# Mutating an antibody Fv against a Bacillota conserved domain protein

Near the end of one helix in this target, a conserved domain protein from Bacillota, sits a leucine that the starting antibody Fv approached with two different loops. A second helix and the loop after it supplied most of the remaining site. All structures and effects described here came from computation, not from experiment.

Target sequence: MENIIGISEAARLIGIAEQPLRCMLKSNKCTFGVAYKREGSTRHIYRIDKNALDRCLKGEQNLFKN

Starting Fv: VH: EVKLVESGGGLGQPGGSLRLSCATSGFISNDGYHNWARQPPGKALEWLGFIGSELSGLTTEYSASVKGRFTISRDNSQGILYLQMNTLRAEDSATYYCARVNAKGELYWGQGTSVTVSS VL: DVLMTQTPLSLPVSLGDQASISCRFSQSLLSSYGTTLLEWYLQKSGQSPKLLIYKVSNRASGVPDRFSGSGSGTDFTLKISRVEAEDLGVYYCFQRRIAPYTFGGGTKLEIK

Computed backbone of the complex, before any changes:
């Protein structure tokens, strides 16, 4: 596993519930990940950058965009 | 509410060892970075080092004053952080603090534990 | 390592005066991630340090608005608009952008 972690693990590490995290990612409010849809799909794919999340856990980067 | 409580301070001897503990509670996140600092009597605060998240692979950094003598470790299953102090010197006499960032990036500090190394 | 200078070492004031404390660094603390990890602490005699300002200019919870932080890059300032007796003590700046992290040497705010 290189630079990607799952929603469940990220939510636990940040200390928020999974549903709010998904909503924030879909709304482009997170600094450490994105959500997008593949062509022809109605389901979101979530990509969470492990290094960016760790910078947040270190306090070097804000978790959320204003 | 969040709390950090240091313990294990006391009297040490030159060349000896002490192990300090920091119990954490009330933090939502389980994987934040953790820092140690100290303050000798009548002197300025001095940062000693940090230990990183499990996500980071438990990376560590140390100040030059303690590198090679002190080791920071953590037991995430118990929520306890440690400072292993080896090869103690008189100048290690100080109040020792642990600290941890919250989700906003604010550092929360404990009340400190006193270490005296006989001269 | 980042070298830093906190000035002045001693700052005698009368109550009601404005006070200003400076920290300067040998390297910029600017981050590509949008934060500058520069903090100010007050330590009163016999107590642990208390966070006043984080991320250059944000007041911590319960800190009166007479405290303000400013600066960028290598130069940072803490200002107290009207010093009160409860503000007396030793002030420290602290950077945690570039390891090894560094505290300033302290500024003792005291009555003339």
């Amino acid at each position: 596993m290189e630079n990607i972690i799952g929603i469940s693990e990220a939510a636990r590490l940040i200390g928020i519930a999974e549903q709010p995290l998904r909503c924030m990612l879909k709304s482009n409010k997170c600094t450490f990940g994105v959500a997008y849809k593949r062509e022809g799909s109605t389901r979101h794919i979530y990509r969470i950058d492990k290094n960016a999340l760790d910078r947040c856990l270190k306090g070097e980067q804000n978790l959320f965009k204003n | 509410e969040v709390k950090l409580v240091e313990s294990g301070g006391g009297l040490g001897q030159p060349g000896g060892s002490l192990r300090l503990s920091c119990a954490t509670s009330g933090f939502i996140s389980n994987d934040g970075y953790h820092n140690w600092a100290r303050q000798p009597p009548g002197k300025a605060l001095e940062w000693l080092g940090f230990i990183g998240s499990e996500l980071s692979g438990l990376t560590t950094e140390y100040s030059a004053s303690v590198k090679g003598r002190f080791t920071i470790s953590r037991d995430n299953s118990q929520g306890i952080l440690y400072l292993q102090m080896n090869t103690l010197r008189a100048e290690d006499s100080a109040t020792y603090y642990c600290a941890r960032v919250n989700a906003k990036g604010e550092l929360y500090w404990g009340q400190g534990t006193s270490v005296t190394v006989s001269s | 390592d980042v070298l830093m200078t906190q000035t002045p070492l001693s700052l005698p004031v009368s109550l009601g005066d404005q006070a200003s404390i400076s920290c300067r660094f040998s390297q910029s603390l600017l981050s590509s991630y949008g934060t500058t990890l520069l903090e100010w602490y007050l330590q009163k005699s016999g107590q642990s340090p208390k966070l006043l300002i984080y991320k250059v200019s944000n007041r911590a919870s319960g800190v009166p608005d007479r405290f303000s932080g400013s600066g960028s890059g290598t130069d940072f300032t803490l200002k107290i608009s009207r010093v009160e007796a409860e503000d007396l003590g030793v002030y420290y700046c602290f950077q945690r952008r570039i390891a090894p992290y560094t505290f300033g040497g302290g500024t003792k705010l005291e009555i003339k």

Numbering runs sequentially along each chain. Binder residues are marked VH or VL.

That leucine was the target's L13, met by VH S29 and D31 in CDR-H1 and VH L55 in CDR-H2. VH Y33 lay against the second helix at target D54, L57 and K58, while VL reached target R55 and the loop from G59 to N62. Each trial was built on the best design so far, called the reference, and compared with it.

## Trial 1: VH S29K/Y33V

For VH S29K/Y33V, the predicted call was sharply reduced binding. In the reference, VH S29 hydrogen-bonded to the backbone of target L13, and VH Y33 hydrogen-bonded to target D54 while resting against D54, L57 and K58. The variant could not be placed reliably on the target. Valine has neither tyrosine's reach nor its hydroxyl, a plausible cause, though the lysine may have contributed. Both mutations were dropped.

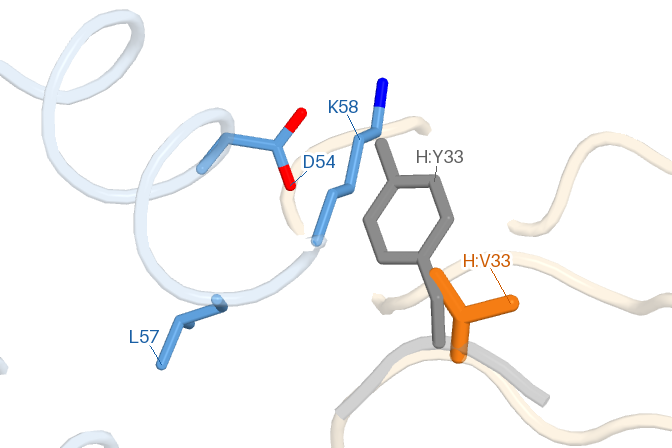
VH Y33V beside target D54, L57 and K58, with the old side chain in gray, the new one in orange and target residues in blue. These views use one predicted model apiece and draw its polar contacts as dashes; the text counts only contacts that most of the models share.

## Trial 2: VH D31Y

In the calculations, VH D31Y appeared to boost binding. Both the old and new residues touched target L13, but an aromatic ring is probably a better neighbor for leucine than a charged carboxylate. Elsewhere, VL T35 gained contact with target E60 and Q61. Less favorably, VH L55 lost touch with target L57, and VH E54 came close to the like charge of target E9. This variant became the reference.

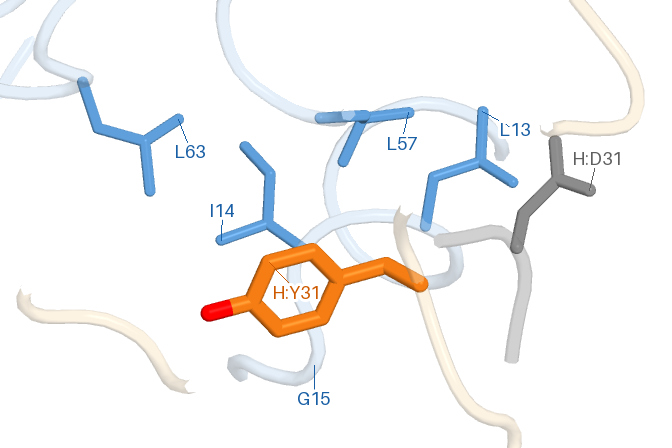
VH D31Y with target L13, I14, G15, L57 and L63.

## Trial 3: VH S29P/Y31N

VH S29P/Y31N yielded a binder predicted to be tighter. VH S29 had by then only grazed target R12, whereas proline nestled against target I14, L57 and L63, a hydrophobic patch suited to its nonpolar ring. VH N31 kept the contact with target L13 and added a backbone-to-backbone hydrogen bond to it. Between the two mutations, VH N30 formed backbone bonds with target L13 and I14.

VH S53 also reached target L57, although VL lost some contact with E60 and Q61. Proline restricts backbone motion and may have helped shape CDR-H1 for this pairing, but neither mutation was tested alone. Both were carried into the new reference.

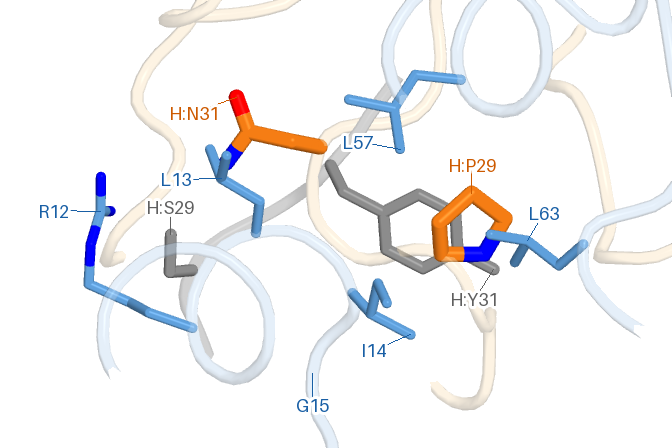
VH Y31N and S29P with target R12, L13, I14, G15, L57 and L63.

## Trial 4: VH P29N/Y33S/F50L/L55F

The VH P29N/Y33S/F50L/L55F variant looked like a far worse binder in the modelling, and no dependable complex emerged. It replaced the proline on the hydrophobic patch and the tyrosine on the second helix with small polar residues. It also altered VH F50, which had leaned on target K58, and VH L55, which had fitted among target L13, K50, L53, D54 and L57. With so much changed, no single mutation could be blamed, and the reference stayed.

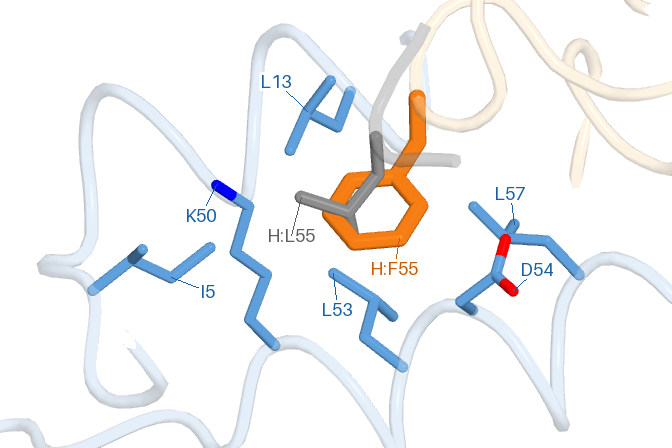
VH L55F with target I5, L13, K50, L53, D54 and L57.

## Trial 5: VH P29E/F50S

In terms of predicted binding, VH P29E/F50S was a step backward. Glutamate gave up proline's contacts with target I14, L57 and L63 and merely brushed R12, while serine lost the contact with target K58. The backbone pairing of VH N30 and N31 with the target also came apart, despite a new bond from VH N31 to the backbone of R12. A charged residue probably suited the hydrophobic patch poorly, though the serine's share was not separated. Neither mutation was kept.

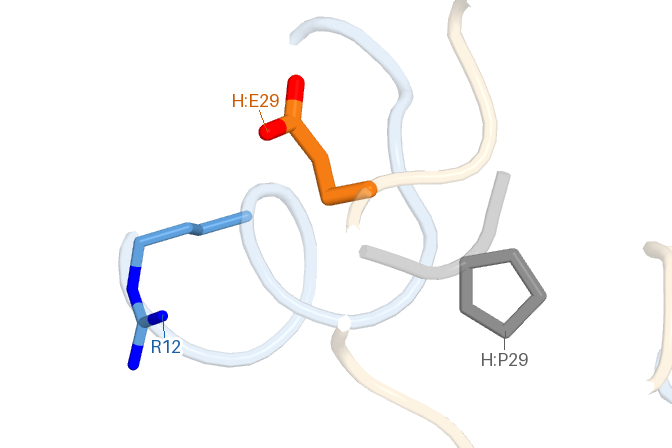
VH P29E near target R12, with the old binder laid onto the new pose.

## Trial 6: VH Y33R/S56K

The prediction for VH Y33R/S56K was a steep loss of binding. VH Y33 had been bonded to target D54 and the backbone of L57, while VH S56 in CDR-H2 had only skimmed D54. Positive charges might seem good partners for that aspartate, yet the variant had no trustworthy placement. Losing the ring, or bringing positive charge near target K58, could have been responsible. The pair was discarded.

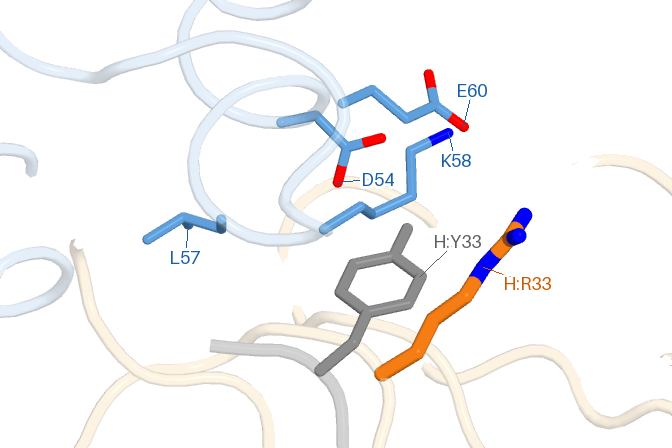
VH Y33R with target D54, L57, K58 and E60.

## Trial 7: VH L55R

According to the model, VH L55R appeared to compromise binding severely. The leucine had bridged the two helices, touching target L13 on one and K50, L53, D54 and L57 on the other. With arginine there, no convincing complex was found. This single mutation suggested that a long, charged side chain was a poor fit among those leucines and beside a lysine. VH L55 was retained.

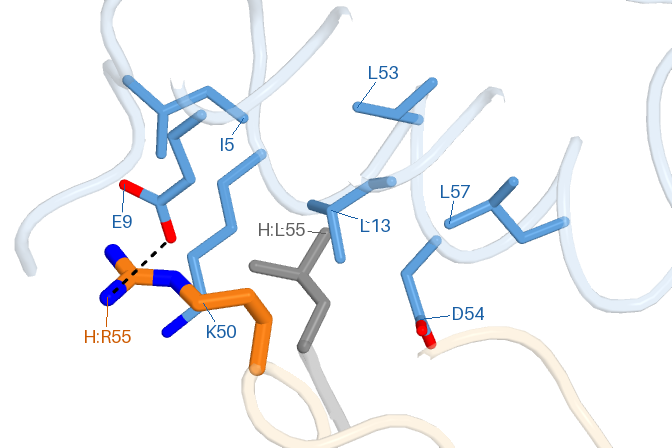
VH L55R with target I5, E9, L13, K50, L53, D54 and L57.

## Trial 8: VH Y33Q

VH Y33Q gave a binder predicted to be looser. Glutamine preserved the backbone bond with target L57, but lost the hydrogen bond to D54 and the ring's contacts with D54, L57 and K58. A new bond from VL R96 to the backbone of target K58 evidently did not compensate. This isolated the tyrosine side chain as a contributor, probably because it offered a broad surface and a hydroxyl together. The reference was unchanged.

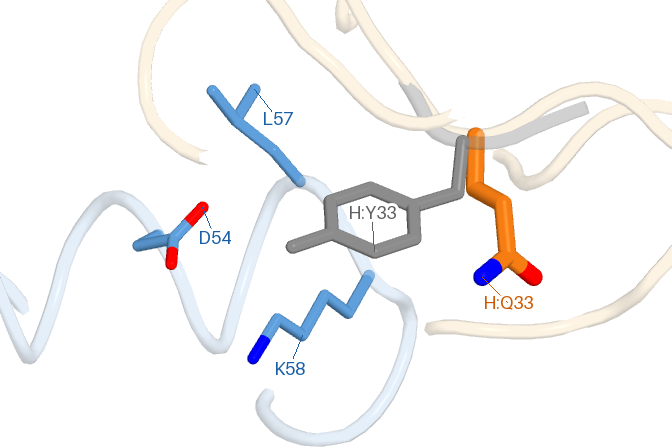
VH Y33Q with target D54, L57 and K58.

## Trial 9: VH N30S and VL T35K

The variant with VH N30S and VL T35K was modelled as a worse binder. Serine kept the backbone pairing with target I14, but traded the one with L13 for side-chain bonds to the backbone of R12 and L13. In CDR-L1, VL T35 had hydrogen-bonded to the backbone of target E60, and lysine found no lasting partner despite the acidic residue nearby. VH P29 also slipped off target L57, and VH V101 off G59. Either mutation could have caused the decline, and both were left behind.

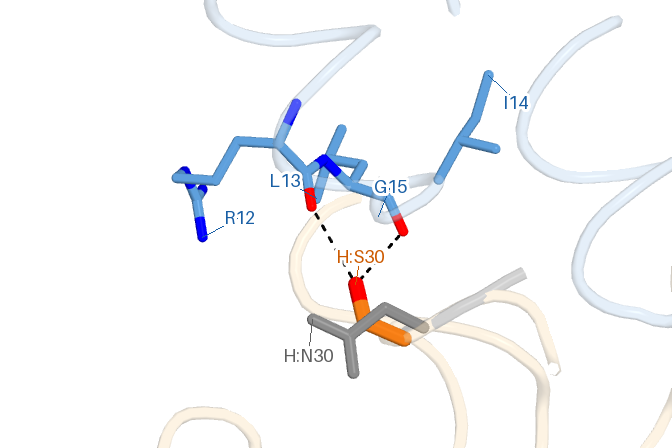
VH N30S with target R12, L13, I14 and G15.

## Trial 10: VH F50L

For predicted binding, VH F50L was neither a gain nor a loss. The smaller leucine lost phenylalanine's contact with target K58, while VL R96 bonded to that residue's backbone and VH E54 touched target L13. Either the ring contributed little or the new contacts offset its removal. The reference kept VH F50.

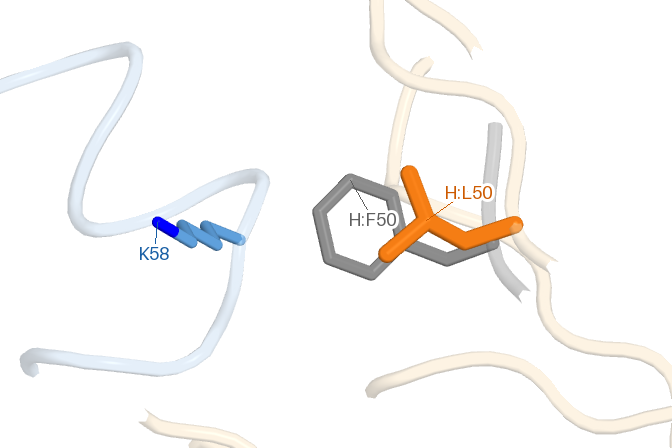
VH F50L with target K58.

## Trial 11: VH N31F/Y33L/S56H and VL R96K

With VH N31F/Y33L/S56H and VL R96K, the predicted call was much weaker binding, and the complex could not be modelled with confidence. In the reference, VH S56 and VL R96 had only faint contacts, whereas VH N31 paired with target L13 and VH Y33 gripped the second helix. Tyrosine had been accommodated at VH 31 earlier, so an aromatic ring there was not an obvious culprit. Losing VH Y33 fitted the earlier results better, but was not isolated here. None of these mutations was kept.

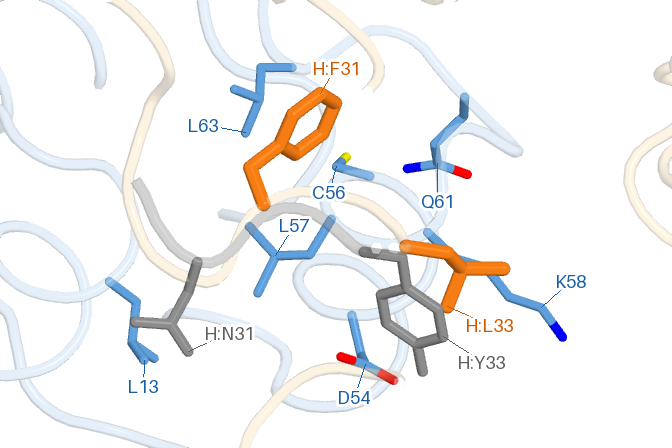
VH N31F and Y33L with target L13, D54, C56, L57, K58, Q61 and L63, the variant laid onto the earlier design's pose.

## Trial 12: VH G32L/S53I and VL L37Q/R96N

In the calculations, VH G32L/S53I with VL L37Q/R96N appeared to compromise binding badly. Isoleucine could not reproduce the hydrogen bond from VH S53 to target D54, and only grazed D54 and L57. VL Q37 had a weaker hold on target E60 than the leucine, and VH L32 and VL N96 lost even the slight contacts of their predecessors.

The Fv shifted on the target, pulling VH P29 away from L57 and L63 and breaking the backbone bond between VH N30 and L13. Added bulk at the former glycine may have disturbed CDR-H1, but that was only one possible cause. The set was dropped.

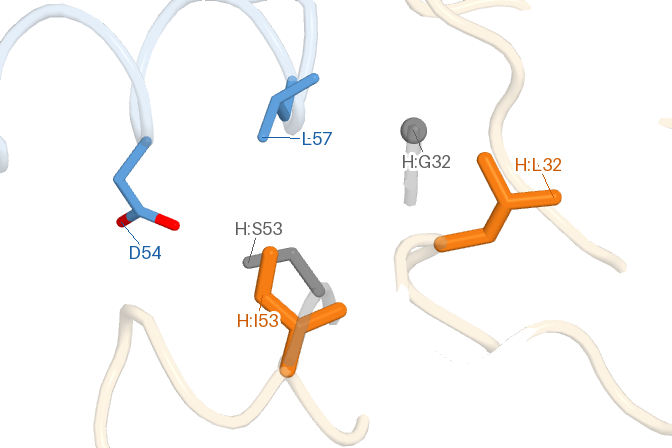
VH S53I and G32L with target D54 and L57.

## Trial 13: VH E54Q

VH E54Q yielded a predicted looser binder. The CDR-H2 glutamate had formed a salt bridge with target R12 while sitting close to the negative charge of E9. Neutral glutamine removed both effects and made only glancing contact with R12, and VL R96 again bonded to the backbone of target K58. The salt bridge was apparently worth more than the repulsion cost, so VH E54 stayed.

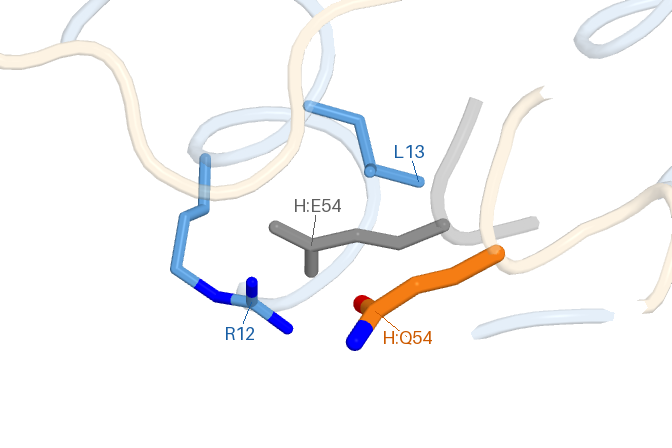
VH E54Q with target R12 and L13.

## Trial 14: VH L55F/A103P

The VH L55F/A103P variant looked like a much worse binder in the prediction. Phenylalanine kept most of the leucine's contacts, gaining target I5 and losing L57. In CDR-H3, VH A103 had made a backbone hydrogen bond with target L63 and touched L63 and F64, but proline retained only the contact with L63. VH N30 also lost its backbone bond with target L13. Proline has no backbone NH to donate, which might explain the damage in CDR-H3, although the larger ring could have hurt too. Neither mutation was adopted.

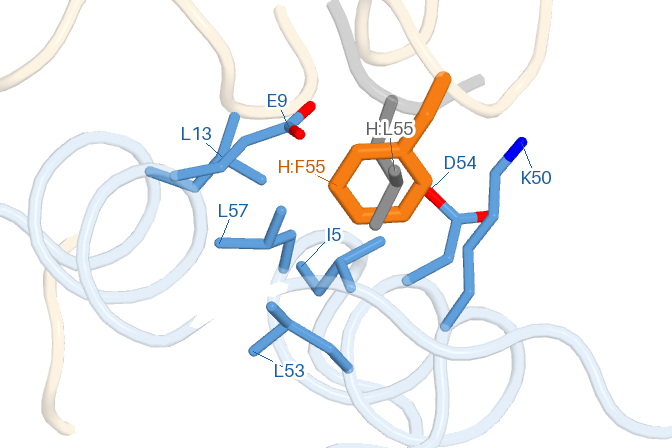
VH L55F with target I5, E9, L13, K50, L53, D54 and L57.

## Trial 15: VH H34A/K104R and VL Y33N/K55R

In terms of predicted binding, VH H34A/K104R with VL Y33N/K55R was an improvement. In CDR-L2, VL K55 had hydrogen-bonded to target N62. Arginine kept that bond, added one to the backbone of G59 and lay along E60 and Q61. Its broad group of hydrogen-bond donors seemed well suited to this polar loop.

VL N33 stayed against target R55, trading the tyrosine's hydrogen bond there for one to E60. VH R104 settled against target N62, which lysine had hardly reached. VH 34 made no steady contact before or after, so contacts did not explain its role. VL L37 and R96 also engaged target K58, while VH V101 left G59. The gain belonged to the set as a whole, which was carried forward.

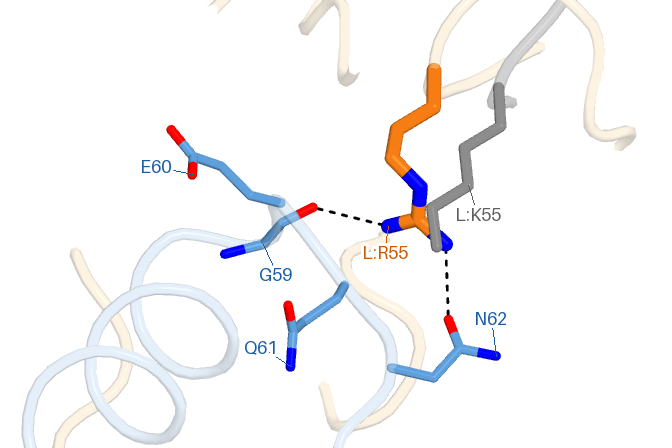
VL K55R with target G59, E60, Q61 and N62.

## The final design

The best design came from trial 15 and carried VH S29P/D31N/H34A/K104R and VL Y33N/K55R. Its interface was modelled confidently, and it was predicted to bind far better than the start.

Final Fv: VH: EVKLVESGGGLGQPGGSLRLSCATSGFIPNNGYANWARQPPGKALEWLGFIGSELSGLTTEYSASVKGRFTISRDNSQGILYLQMNTLRAEDSATYYCARVNARGELYWGQGTSVTVSS VL: DVLMTQTPLSLPVSLGDQASISCRFSQSLLSSNGTTLLEWYLQKSGQSPKLLIYRVSNRASGVPDRFSGSGSGTDFTLKISRVEAEDLGVYYCFQRRIAPYTFGGGTKLEIK

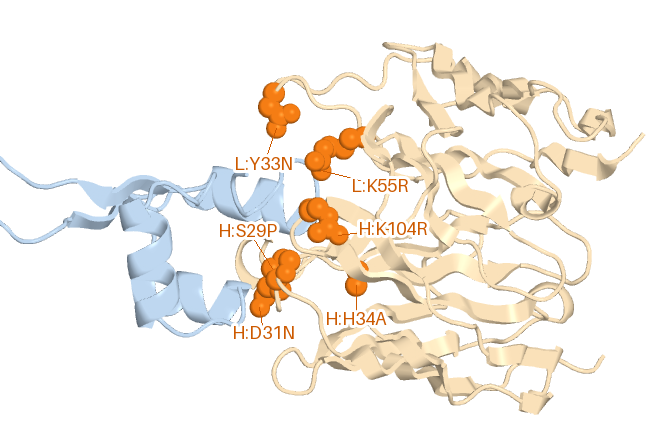
The whole final complex, with the target in pale blue, the binder in pale orange and side chains that differ from the start as orange spheres.

## What this target wants

The predictions favored nonpolar cover for the target's hydrophobic residues, with polar bonds around them. Single mutations gave the clearest support for leucine at VH 55 between the helices, tyrosine at VH 33 against target D54, L57 and K58, and an acidic residue at VH 54 facing R12. VH F50 could become leucine without a predicted penalty.

Evidence from combined mutations favored proline at VH 29 against target I14, L57 and L63, with VH N30 and N31 pairing along the backbone of L13 and I14. It also favored keeping a small hydrogen-bonding residue at VH 53 for target D54, and alanine at VH 103 for L63 and F64. Along the target's G59 to N62 loop, the best design used arginines at VL 55 and VH 104 and asparagine at VL 33.

The predictions argued against arginine at VH 55, replacing VH Y33 or neutralizing VH E54. Less directly, they disfavored charge at VH 29 and changes that disrupted the backbone pairing of CDR-H1 or CDR-H3 with the target.